Client: The target is a bacterial Fido domain-containing protein: MRYLTLQEVLALYHRIIEQSGGSSGIANLGALESALAQPKMTFGGEELYPTIVEKASALSFSLIKNHPFIDGNKRIGHAAMEVFLVLNGFEINATVDEQEQVILQVASGELGRDKFSEWLRSHIVSIADFRDSL

The starting design is a 92-residue minibinder: SLEEVRRRLGVSPEVLQRLIDIAKENRFGLAPNPPEGLPGDPIDVRKAMFLVRLRSEFIVALLAAGQQPTSHELFQLAIAIAKEKLGVDLIQ

Here is the predicted structure of the unmutated complex.
């Protein structure tokens, strides 16, 4: 499992702000560190998020809801999830608009963690199958 | 091959050239560009960021050409273009 580091998420965040605007900055470093720790969390010696889907959704959900940055929390939550999945050989089989709508539902509180994870599970595909899909 | 992907997806040679140009314009995400005195991002992260960026740019170009690509089709194009035109394997 390839996890994103704090440095890597900050680099991704800075590129997002540069490309799409907004105020750059960390509002709460502890909230950021907590969000990045979510995919690795254990309870009673067992992973709380054992699957790629649960890890990716936990990362994204926590970045969006913890508000670690001054601006761009939705954008980084979406992009970090996409990058995490690609690093582990997966992609989301949904349009960009569909993905953005789901992210907005998470941010508004309309979509909870379990339902977000179920949405991701129903749209995840392996990148390794590209050759066979052609 | 990129030609097989192009034909299968119904992408004209003119639109494909536009996608190739977009990929070349955005390849700076693959170059090391560390801040002064700090290491750059790992190559695997830079490749993943570039792939995600290309999907976002390609959807704009393909919609303008009257096509309705899926996210999967966009990644197929990006991977094929990067490999054949940029010499980069975006997927391990």

Where do they meet?

Consultant: Binder helix 3 lies against the target's helices, on a nonpolar patch (L12, V86, L87) bordered by charged E8, R15 and E82. Binder helix 4 reaches target E91 and F130. All structures and binding effects here come from computation, not experiment.

Client: Binder F28 in helix 2 grazes target R15. What does F28→L do?

Consultant: The variant ranks about level with the start, which stays the incumbent. L28 has no lasting target contact, and the pose shifts, trading some contacts for others.

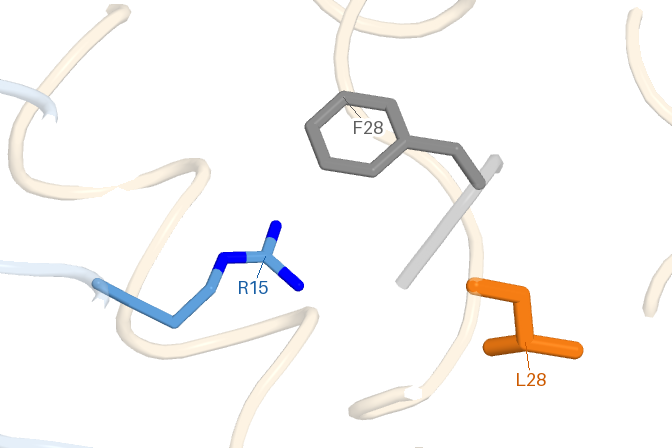
F28→L beside target R15, with the old side chain gray, the new one orange and target residues blue. Here and below, any dashes link polar atoms that lie close in one sampled model; the text goes by what most predictions agree on, which may be fewer bonds.

Client: And Q76→E? In helix 4, the glutamine hydrogen-bonds to the backbone of target F130 and rests on L134.

Consultant: It is predicted to be harmless, but isn't kept. E76 lies against target F130, so that hydrogen bond seems dispensable.

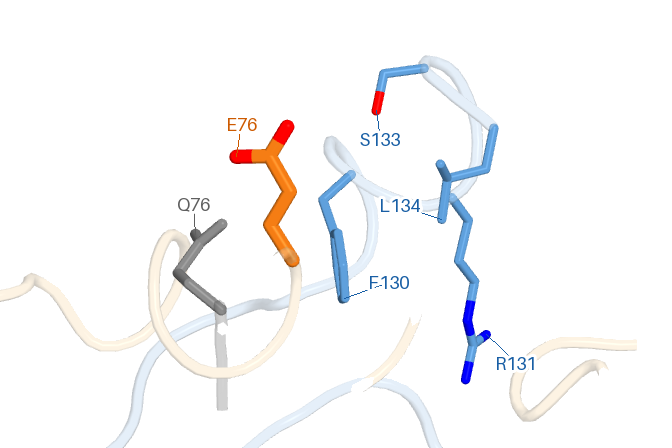
Q76→E with target F130, R131, S133 and L134.

Client: What about D41→Y with D44→Y? Loop residue D41 brushes target A11, while D44 in helix 3 forms a salt bridge with target R2 and touches L87.

Consultant: The pair ranks far worse, and no reliable pose emerges. Losing the salt bridge or adding two bulky rings could be responsible.

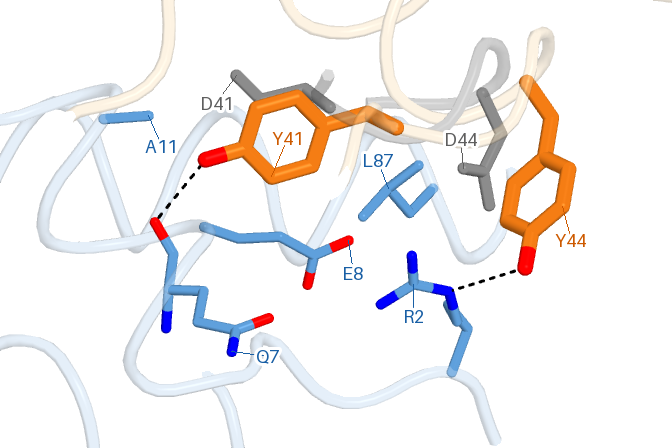
D41→Y and D44→Y with target R2, Q7, E8, A11 and L87.

Client: Binder A48 in helix 3 sits against target V86 and L87, and binder loop residue I91 against target I127. How does A48→L with I91→T fare?

Consultant: It ranks worse, and the binder's placement is uncertain. Leucine may crowd a snug spot, or threonine may weaken a nonpolar contact.

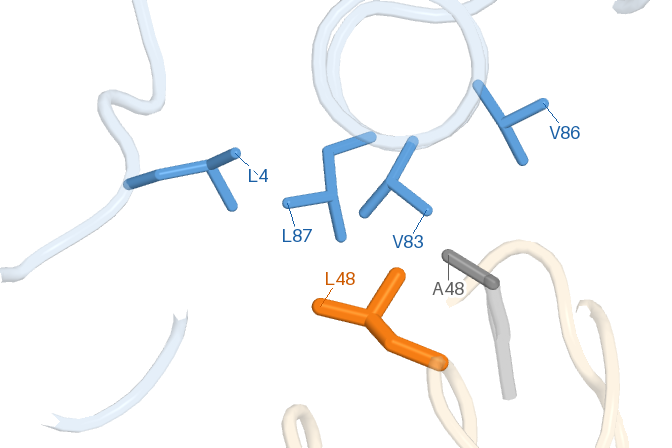
A48→L with target L4, V83, V86 and L87.

Client: And V52→E with H72→S? V52 in helix 3 contacts target E82. H72 in helix 4 hydrogen-bonds to target E91 and S133 and leans on F130.

Consultant: Together they are predicted to be very harmful. There is no trustworthy pose, but glutamate might repel target E82, and serine probably lacks histidine's reach.

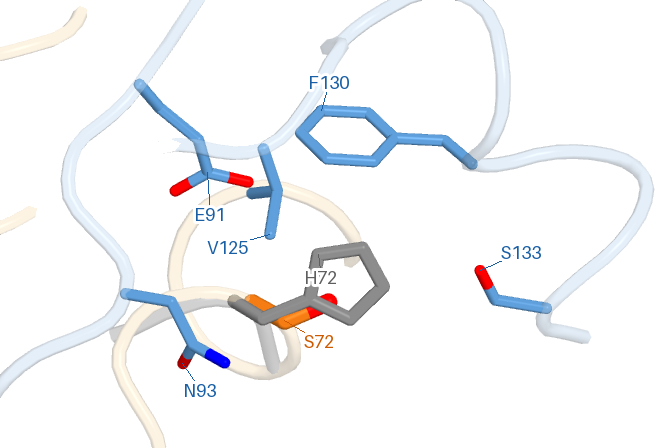
H72→S, with the variant laid onto the earlier pose, among target E91, N93, V125, F130 and S133.

Client: What of R8→I with D44→E? R8 in helix 1 hydrogen-bonds to the backbone of target S133, and D44 pairs with target R2.

Consultant: This variant ranks worse, with no dependable pose. It preserves the charge at binder position 44, so the longer side chain or the missing arginine may be the cost.

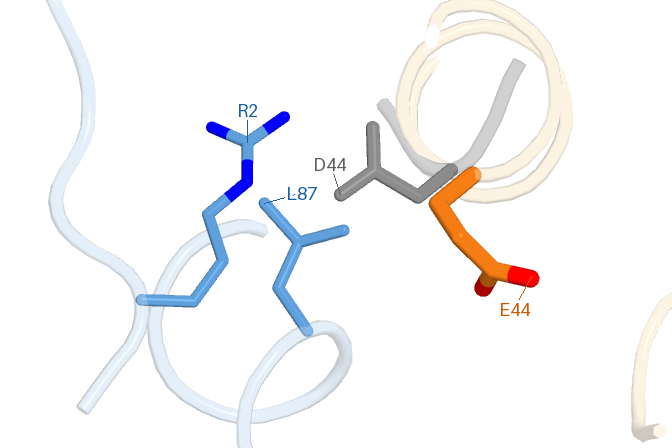
D44→E with target R2 and L87.

Client: How about G37→D with F75→S? The loop glycine has no stable contact, and F75 in helix 4 lies against target E91 and F130.

Consultant: The variant ranks far better and becomes the incumbent, carrying both mutations forward. S75 hydrogen-bonds to target E91, while D37 has no steady partner. Elsewhere, binder M49 gains target E8 and V83, and binder E57 bonds to target Q19. A hydroxyl plausibly suits a carboxylate better than an aromatic ring does, but neither mutation can be credited alone.

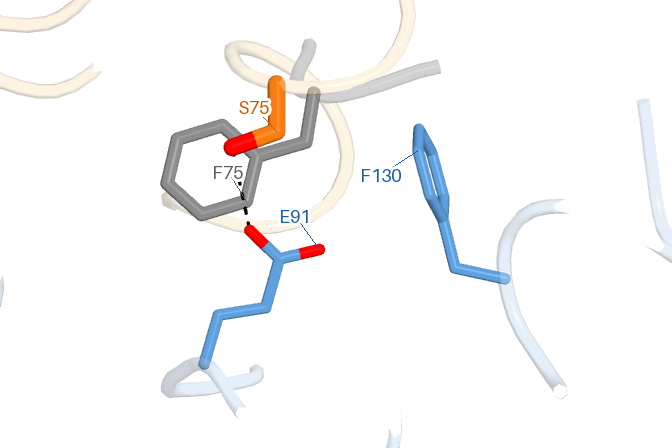
F75→S with target E91 and F130.

Client: Binder V52 now nestles against target E82 and V83. What does V52→T do?

Consultant: It is predicted to be harmful. T52 only skims those residues, and the new contacts of binder M49 and E57 disappear. Threonine is close to valine in size, which suggests that nonpolar character matters here.

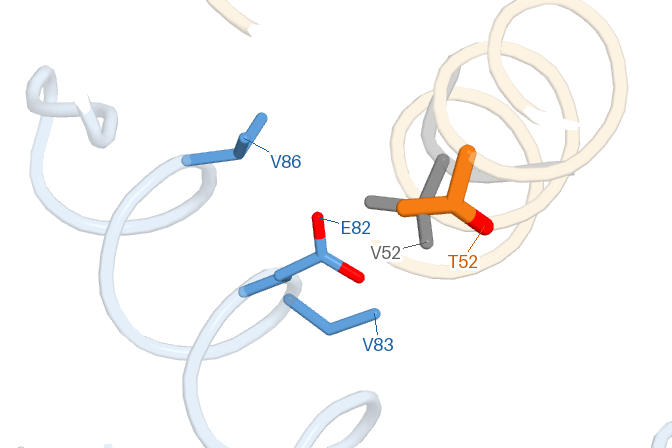
V52→T with target E82, V83 and V86.

Client: And V52→L at that spot, with R53→V? Binder R53 sits near target R15, another positive charge.

Consultant: The ranking hardly moves, so the incumbent stays. L52 lightly touches target A79, E82 and V83, and V53 grazes target R15 and Q19. Binder A48 loses target V86 and L87. Relief of charge repulsion may offset the looser packing.

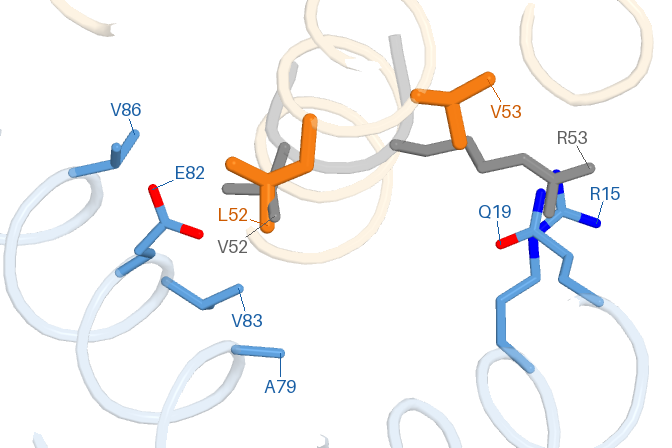
V52→L and R53→V with target R15, Q19, A79, E82, V83 and V86.

Client: What about D41→I? In the incumbent, this loop aspartate just brushes target R2.

Consultant: It ranks better and is kept. I41 lies against target Q7, E8 and A11, and binder F28 and L38 settle on target R15. Isoleucine probably helps by covering that helix surface while removing a negative charge near target E8.

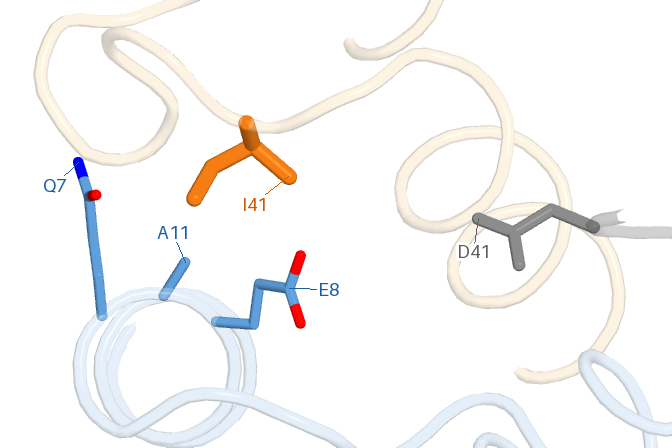
D41→I, with the old binder laid onto the new pose, beside target Q7, E8 and A11.

Client: Binder L51 in helix 3 rests on target V86. What happens with L51→A?

Consultant: The variant ranks far worse. A51 holds no target contact, and hydrogen bonds from binder S56 and E57 to target Q19, and from binder T70 to target N93, are lost. Leucine's reach seems to help seat the wider interface.

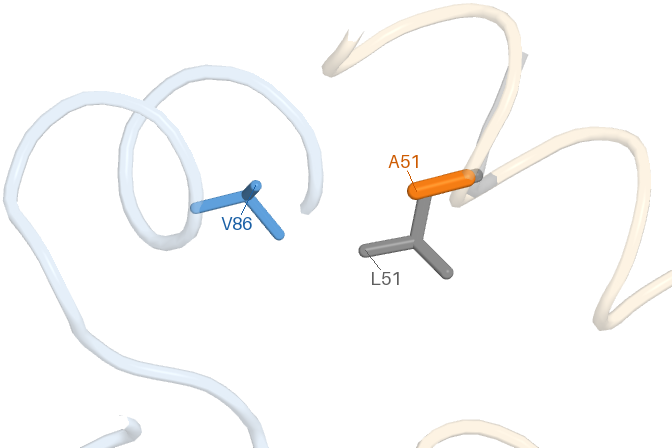
L51→A with target V86.

Client: And I91→V, where the isoleucine touches target I127?

Consultant: That is predicted to be harmless, and the incumbent is unchanged. V91 still meets target I127, so a slightly smaller nonpolar group apparently suffices.

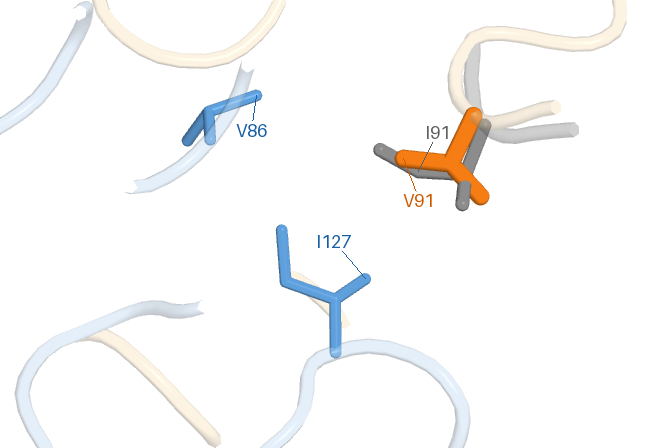
I91→V with target V86 and I127.

Client: What if I91→F, at that same contact, comes with T70→Q? Loop residue T70 hydrogen-bonds to target N93 and lies against it and A94.

Consultant: That combination ranks far worse. Q70 has no stable partner, and binder H72 loses its bond to target E91, although F91 contacts target I127 and R131. Losing threonine's close fit is a plausible cause, but the mutations aren't separated.

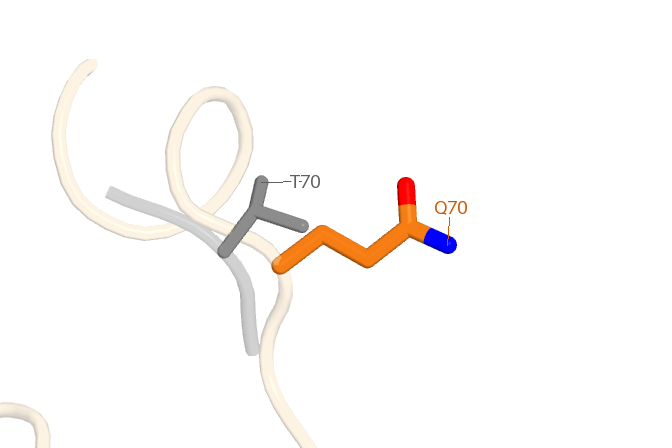
T70→Q, with the old binder laid onto the new pose and no target residue near enough to draw.

Client: How about R53→Q with Q76→M? They currently touch target Q19 and F130, respectively.

Consultant: The predicted effect is neutral, and neither is kept. Q53 only grazes target Q19, while M76 retains target F130. Neither position seems very demanding.

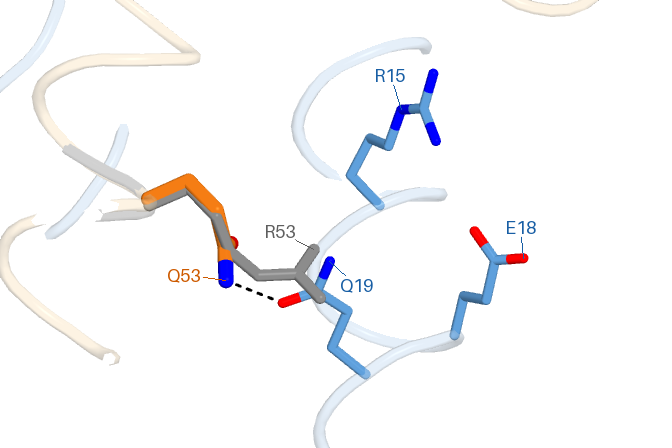
R53→Q with target R15, E18 and Q19.

Client: Binder G29 in helix 2 scarcely reaches target R15. What does G29→Y do?

Consultant: It is predicted to be helpful and joins the incumbent. Y29 lies against target R15, as binder D37 now does, and binder R53 gains a salt bridge with target E18. The ring likely gives the target arginine a broad surface that glycine cannot.

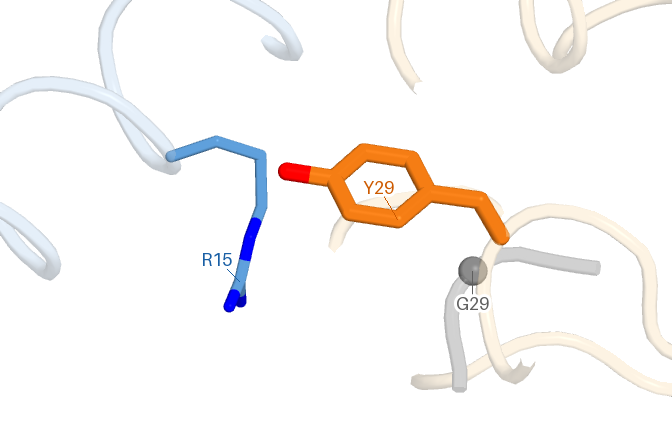
G29→Y with target R15.

Client: And G40→S? That loop glycine lightly touches target Q7.

Consultant: It ranks far worse. S40 makes no lasting contact, binder D37 loses its packing and salt bridge with target R15, and binder I41 loses target Q7. Glycine may allow a backbone shape that positions the whole loop.

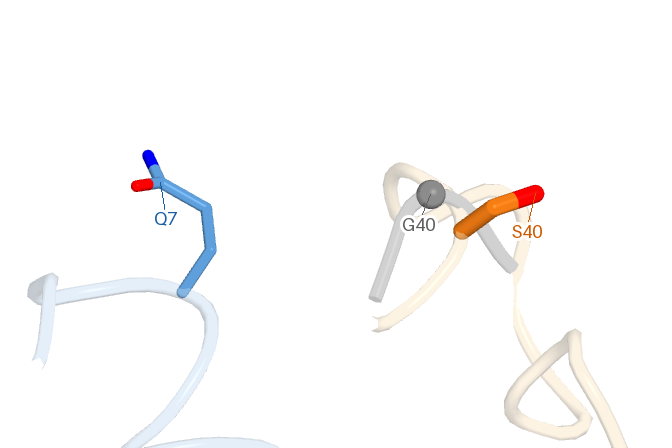
G40→S with target Q7.

Client: Binder M49 in helix 3 covers target A11 and L12. How does M49→E fare?

Consultant: The mutation is predicted to be very harmful. E49 keeps target L12 and gains a salt bridge with target R15, but binder F28 and D37 lose their hold on that arginine. The new pair probably cannot repay those losses and the cost of placing a charge on a nonpolar patch.

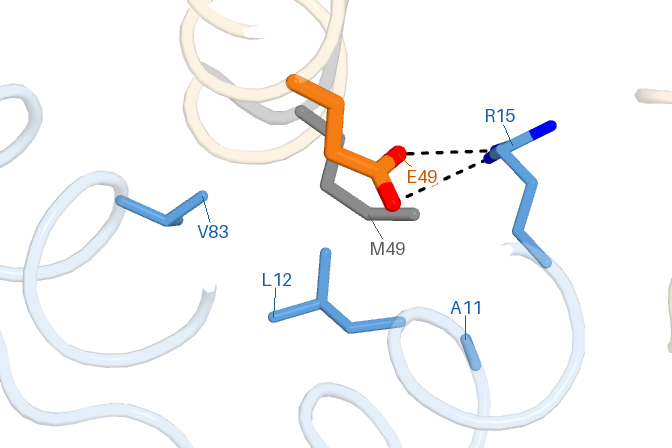
M49→E with target A11, L12, R15 and V83.

Client: Which design ranks best overall?

Consultant: The one carrying G29→Y, G37→D, D41→I and F75→S. It ranks far better than the start and has a confidently predicted interface: SLEEVRRRLGVSPEVLQRLIDIAKENRFYLAPNPPEDLPGIPIDVRKAMFLVRLRSEFIVALLAAGQQPTSHELSQLAIAIAKEKLGVDLIQ

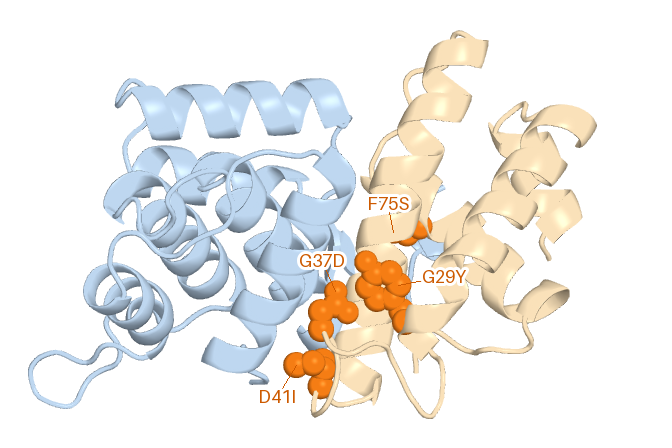
The whole final complex, with the target pale blue, the binder pale orange and side chains that differ from the start as orange spheres.

Client: So what does this target want from a binder?

Consultant: The predictions favor a nonpolar face on binder helix 3, with small A48 and larger M49, L51 and V52 covering target A11, L12, V83, V86 and L87. At its rim, binder D44 pairs with target R2, and binder R55 with target E82 and E91.

They also favor an aromatic side chain at binder position 29 against target R15, a branched nonpolar one at binder 41, and glycine at binder 40. Around helix 4, the preferred design uses hydrogen bonds, from binder T70 to target N93 and from binder H72 and S75 to target E91.

Binder positions 28, 53 and 76 appear tolerant, and 91 accepts valine. The changes to avoid in the binder are a negative charge at 49, a shortened side chain at 51, a polar one at 52 and replacing the glycine at 40.